Design review: a minibinder against a Jeotgalibacillus flagellar protein

The target, a flagellar protein from Jeotgalibacillus or possibly one domain of it, has the sequence: MEHIRFNPIHTPPAAPVKKQPKQSGFADKLQQVLGEELKFSRHANERLASRNINITPDQWQRVSAKVSEADQKGVKDSLVLLDQAALIVSIQNRTVVTAIEKKDFNDQIFTGIDGTIILE

The starting design, a 72-residue minibinder, is: SSEEFKALVRELKRLGKQIARQIKIAVKVAEENEGEDNEDVNRRLDRINDELISLFRAYQNVAARIKELASQ

The site has a polar end, around the target's helical R42, H43, E46 and R47, and a nonpolar stretch running from strand residues L79, I88, V97 and I100 to F105, I109, F110 and I113. The binder lays two helices across it, with the loop between them near the target's R42. All structures and outcomes here are model predictions, with no experimental test behind them. Each round alters the current lead, initially the starting design, and substitutions always refer to the binder.

Round 1, L45F/F56V, is predicted to be highly damaging. In the lead's second helix, L45 rests on the target's H43, and F56 sits among its L79, F105 and F110. The variant cannot be placed reliably on the target. Valine may underfill the nonpolar patch, or phenylalanine may crowd the histidine.

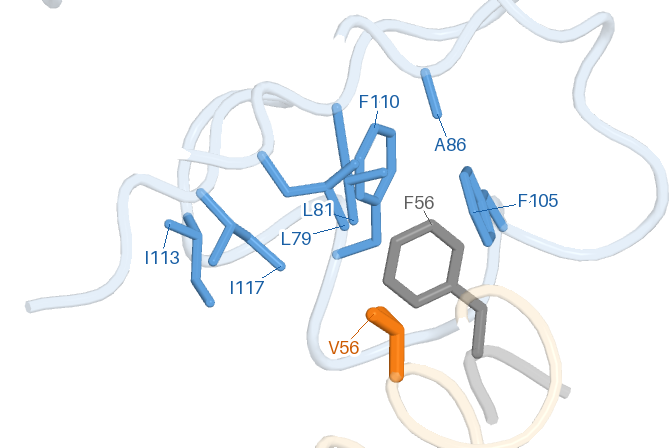
F56V is shown with target residues including L79, F105 and F110; in close-ups the old side chain is gray, the new one orange and the target blue. These views use one predicted model apiece and draw its polar contacts as dashes; only those that persist from model to model count as bonds in the text.

Round 2, D37E/N42Q, comes out ahead in the prediction and becomes the current lead. Each side chain grows by a methylene. In the loop, E37 gives up the aspartate's salt bridge to the target's R42, but hydrogen-bonds with that residue's backbone and packs against S41. On the second helix, Q42 trades a hydrogen bond to the target's E46 for one to the H43 backbone, and adds packing on R42. Extra reach plausibly seats this end better, though the credit belongs to the pair.

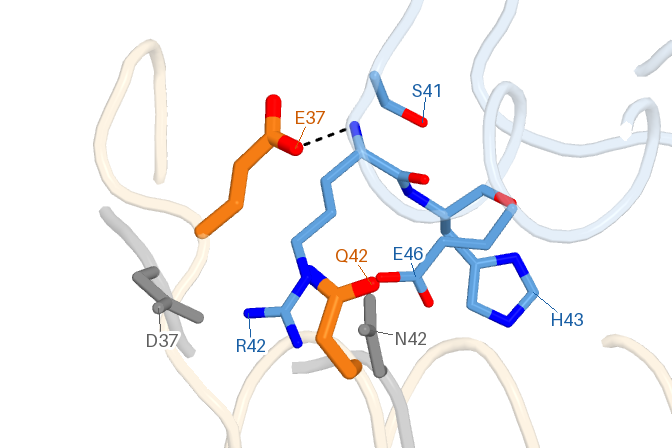
D37E and N42Q are shown with target S41, R42, H43 and E46.

With E39R/Y59W in round 3, the modelled interaction gets much weaker. The binder's E39 forms a salt bridge with the target's R42; arginine loses it and brings a like charge nearby. Farther along the helix, Y59 packs on the target's I109 and I113 and hydrogen-bonds to the G112 backbone, while the bulkier tryptophan lies on F110 and I113 instead. Either charge or bulk could be responsible.

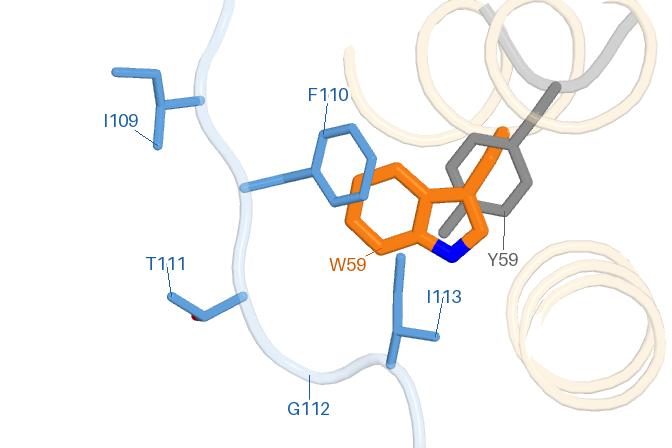
Y59W is shown with target I109, F110, G112 and I113.

Round 4, A26E/Q60L, falls far behind in the prediction. No dependable binding arrangement emerges. A26, on the first helix, only grazes the target's I88 and V97, an unwelcoming setting for a charge. Q60 packs on the target's F105 and I109 and hydrogen-bonds to the backbone of D104 and N106, bonds that a leucine side chain cannot make.

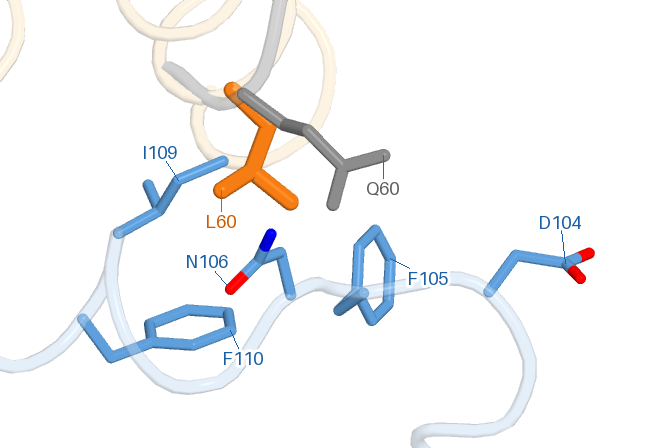
Q60L, laid onto the earlier design's pose, is shown with target D104, F105, N106 and I109.

In round 5, K24L/F56Y is predicted to destabilize the complex severely. The model again settles on no convincing placement. K24, on the first helix, only brushes the target's D77, whereas F56 lies against its L79, I100, F105 and F110. Burying a tyrosine hydroxyl there seems the likelier problem, although losing a positive charge near D77 may contribute.

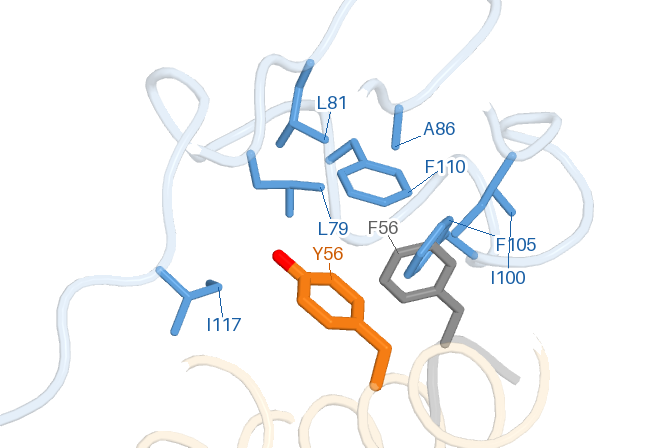
F56Y is shown with target L79, I100, F105 and F110.

A30E/F56L, in round 6, is predicted to be harmful. Glutamate keeps the first-helix alanine's contact with the target's V97 and reaches S41, but puts a charge against a nonpolar side chain. L56 holds on to the target's L79, F105 and F110 while losing I100, suggesting that leucine has suitable chemistry but fills the space less well.

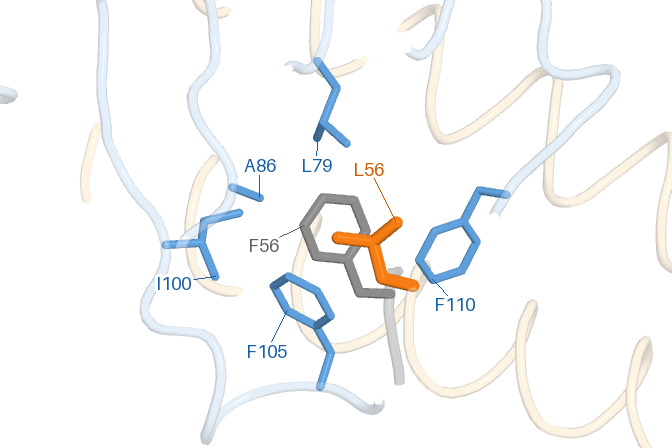
F56L is shown with target L79, I100, F105 and F110.

Round 7, V41T/E51V, is predicted to be harmless but no advance, so the current lead stays. Neither of these second-helix positions makes lasting contact with the target before or after, which probably explains why their polarity can change with so little effect.

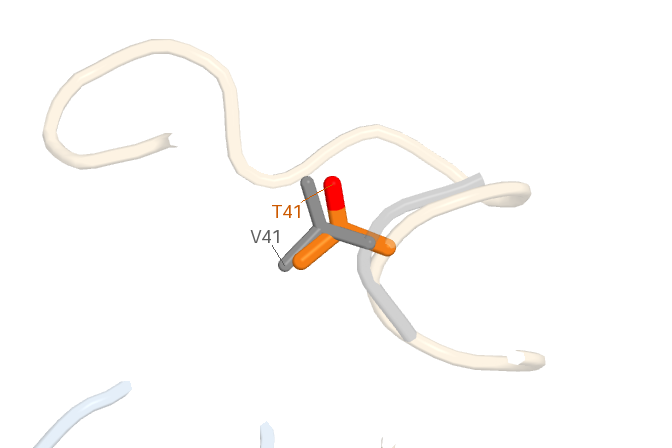
V41T is shown, with no target residue near enough to draw.

Round 8, D46L/L52A, comes out far behind in the prediction. The lead's D46 hydrogen-bonds to the target's H43 and forms a salt bridge with R47, while L52 covers the target's I88 and I100. Leucine cannot pair with an arginine, and alanine probably leaves a gap over the strands. The variant's position on the target is too uncertain to separate these effects.

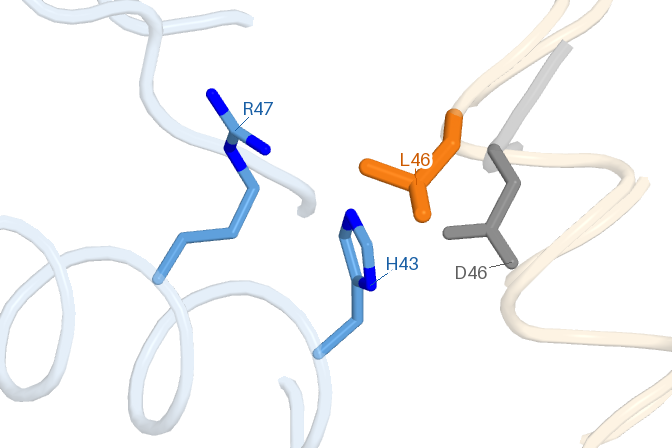
D46L is shown with target H43 and R47.

For Q42R/N49K in round 9, the predicted damage is severe. The lead's Q42 lies against the target's R42 and H43, and N49, midway along the second helix, hydrogen-bonds to the target's R47, T98 and the backbone of A99. No trustworthy complex is modelled. Both replacements bring long, positive side chains toward target arginines, so repulsion and crowding are plausible causes.

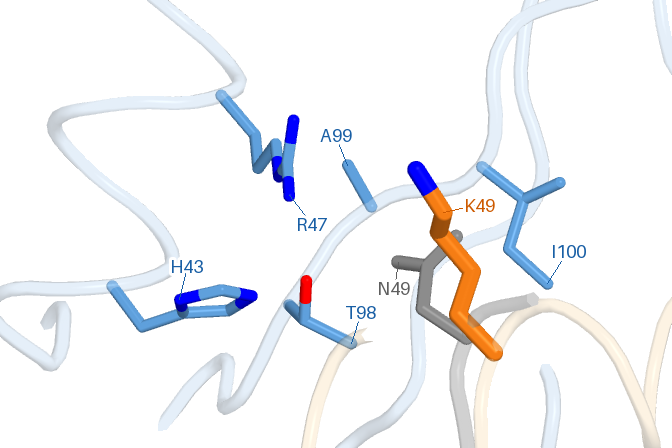
N49K is shown with target H43, R47, T98, A99 and I100.

Round 10, Q42I/Y59V, makes the modelled interaction weaker. I42 still packs on the target's R42 and H43, but has no amide for the hydrogen bond to the H43 backbone. V59 only skims the target's I109 and leaves I113 and G112. Nonpolar character alone seems insufficient, and both residues are also β-branched, which suits a helix less well.

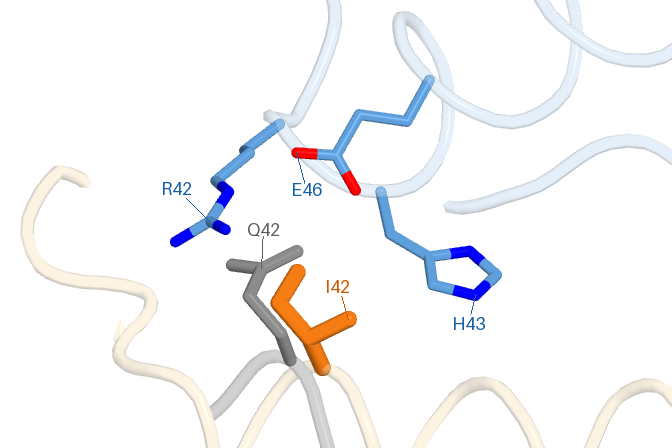
Q42I is shown with target R42, H43 and E46.

Round 11, E37T/Q60S, is predicted to destabilize the complex. T37 loses the loop's hold on the target's S41 and R42. S60 touches the target's Q108, giving up glutamine's packing on F105 and I109 and its backbone hydrogen bonds to D104 and N106. Both replacements are polar but probably too short.

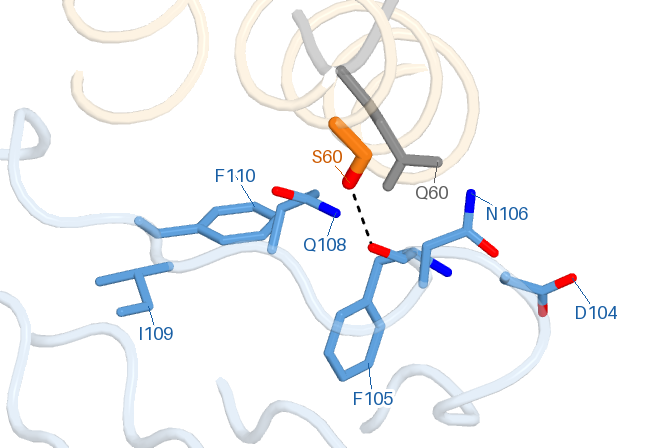
Q60S is shown with target D104, F105, N106, Q108 and I109.

K24Y/E37S leaves round 12 behind the current lead in the prediction. Tyrosine, like lysine, scarcely meets the target's D77. S37 still touches the target's R42 but loses the hydrogen bonding and the S41 contact, making the loop the more visible explanation.

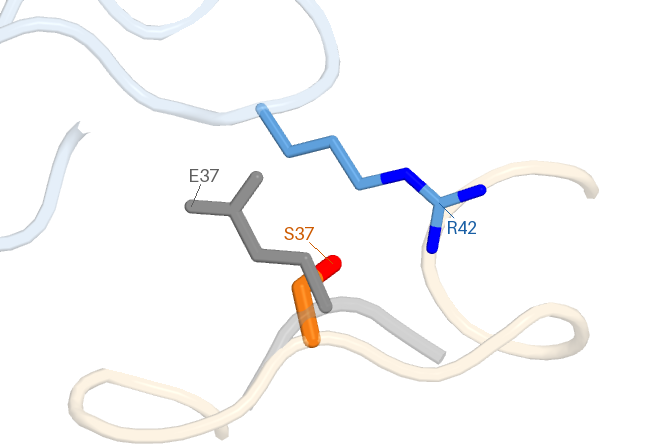
E37S is shown with target R42, the old binder laid onto the new pose.

In round 13, E31A/F56Y is predicted to be very harmful. Alanine removes the first helix's hydrogen bond to the target's S90. Y56 packs on the target's F105, I109 and F110, but no longer on L79 or I100. That shift fits a hydroxyl being unwelcome in the patch, although tyrosine again comes with another substitution.

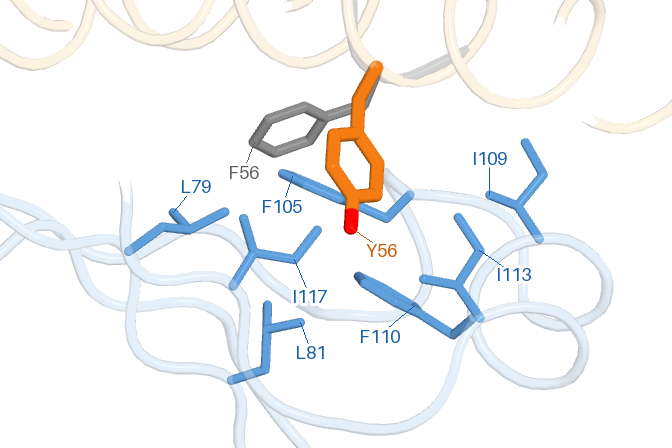
F56Y is shown with target L79, F105, I109 and F110, the old binder laid onto the new pose.

Round 14, V27A/E37Q, greatly weakens the modelled interaction. On the first helix, A27 keeps valine's contacts with the target's D77 and S90, though the binder's E31 loses its bond to S90. Q37 stays on the target's R42, but drops S41 and the bond to the R42 backbone. These modest changes do not fully explain so large a setback.

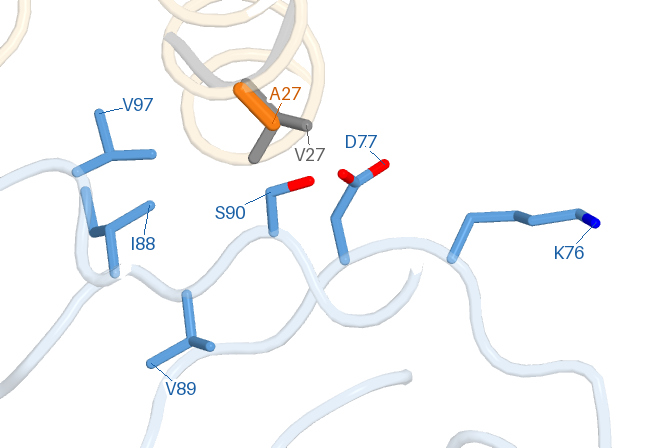
V27A is shown with target residues including D77, I88, S90 and V97.

Round 15, E39Y/D46I, is predicted to be damaging. Y39 loses the salt bridge to the target's R42 and finds no other partner. I46 leans on the target's H43 without aspartate's hydrogen bonding or its salt bridge to R47. Packing apparently does not make up for removing acids from this basic surface.

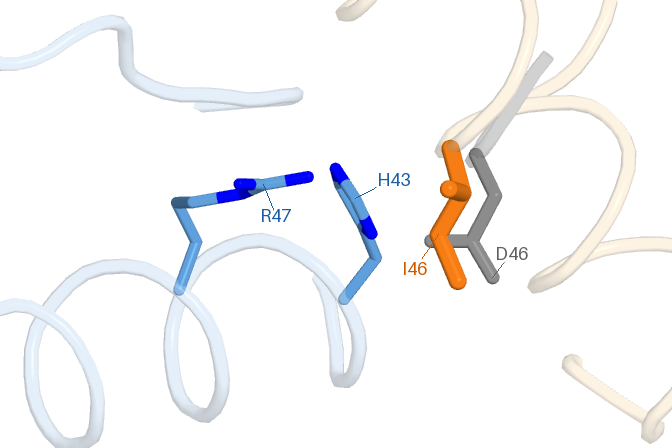
D46I is shown with target H43 and R47.

With E37D/F56Q, round 16 lands far behind in the prediction. D37 stays against the target's R42 but loses S41 and the bond to the R42 backbone. Q56 retains only the target's F105, and the binder's I23 comes off the target's I88. A polar amide probably suits this greasy patch poorly, though the shorter loop residue may share the blame.

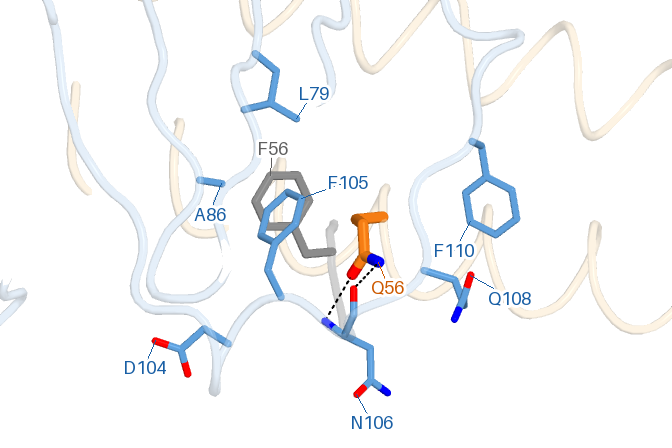
F56Q is shown with target residues including L79, F105 and F110.

K24M/L45E, in round 17, is predicted to be strongly destabilizing. M24 remains at the fringe of the target's D77. E45 keeps leucine's contact with the target's H43 and gains a salt bridge to R42, but the binder's E37 loses its hydrogen bonding to R42 and its packing on S41. The added acid may compete with the loop for the same arginine.

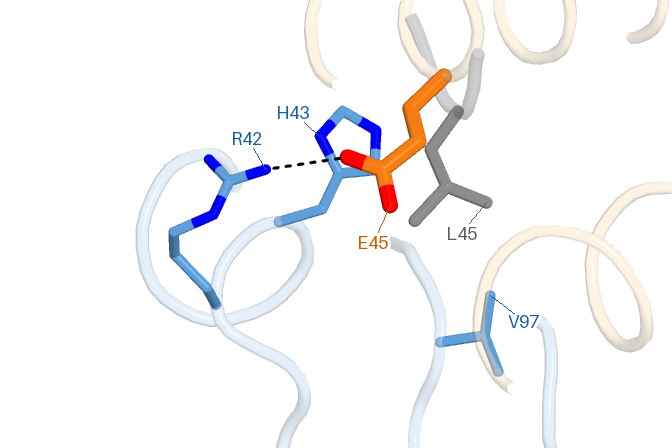
L45E is shown with target R42, H43 and V97.

Round 18, A20R/Y59F, is predicted to be advantageous and becomes the current lead. On the first helix, where alanine made no lasting contact, R20 lightly touches the target's I113 and D114. F59 keeps the packing on the target's I109 and I113 while shedding tyrosine's bond to the G112 backbone. The binder's E31 also picks up the target's Q92 and N93. A plain ring may suit the isoleucines, and arginine may benefit from the nearby acid, but neither is isolated.

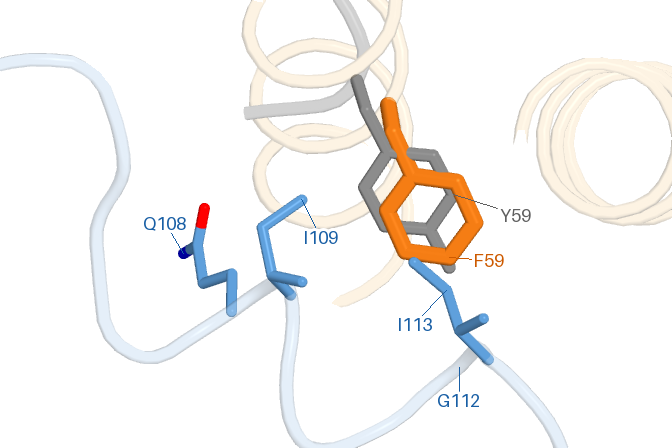
Y59F is shown with target Q108, I109, G112 and I113.

The best design overall carries A20R/D37E/N42Q/Y59F and comes out ahead of the start in the prediction, with a confidently modelled interface. Its sequence is: SSEEFKALVRELKRLGKQIRRQIKIAVKVAEENEGEENEDVQRRLDRINDELISLFRAFQNVAARIKELASQ

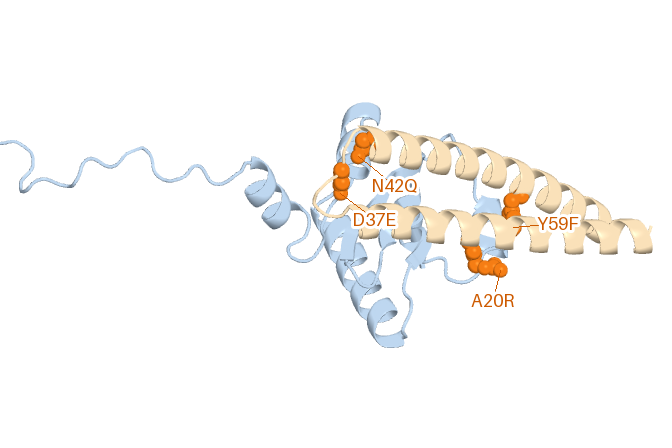
The whole final complex is shown with the target pale blue, the binder pale orange and side chains that differ from the start as orange spheres.

Because substitutions come in pairs, what this target wants is partly inference. On the nonpolar stretch, the predictions favor phenylalanine at binder position 56, against the target's L79, I100 and F105; every variant with a smaller or more polar residue there falls behind. The binder's I23, L52 and I53 cover the neighboring strands. Position 59 fares best with phenylalanine over the target's I109 and I113, alongside arginine at 20, and position 60 with a glutamine that both packs and reaches target backbone.

At the polar end, the predictions favor binder E37 and Q42 for their reach to the target's backbone, acids at 39 and 46 facing the target's R42 and R47, a compact amide at 49 and leucine at 45. On the first helix they favor keeping V27 and E31 by the target's S90, and alanines at 26 and 30. Binder positions 41 and 51 appear to have room for change. The predictions argue against positive charge facing the target's arginines, shorter residues at 37 or 60, and charged or polar groups in the nonpolar contacts, and they give no support to a new salt bridge that costs the loop its hydrogen bonding.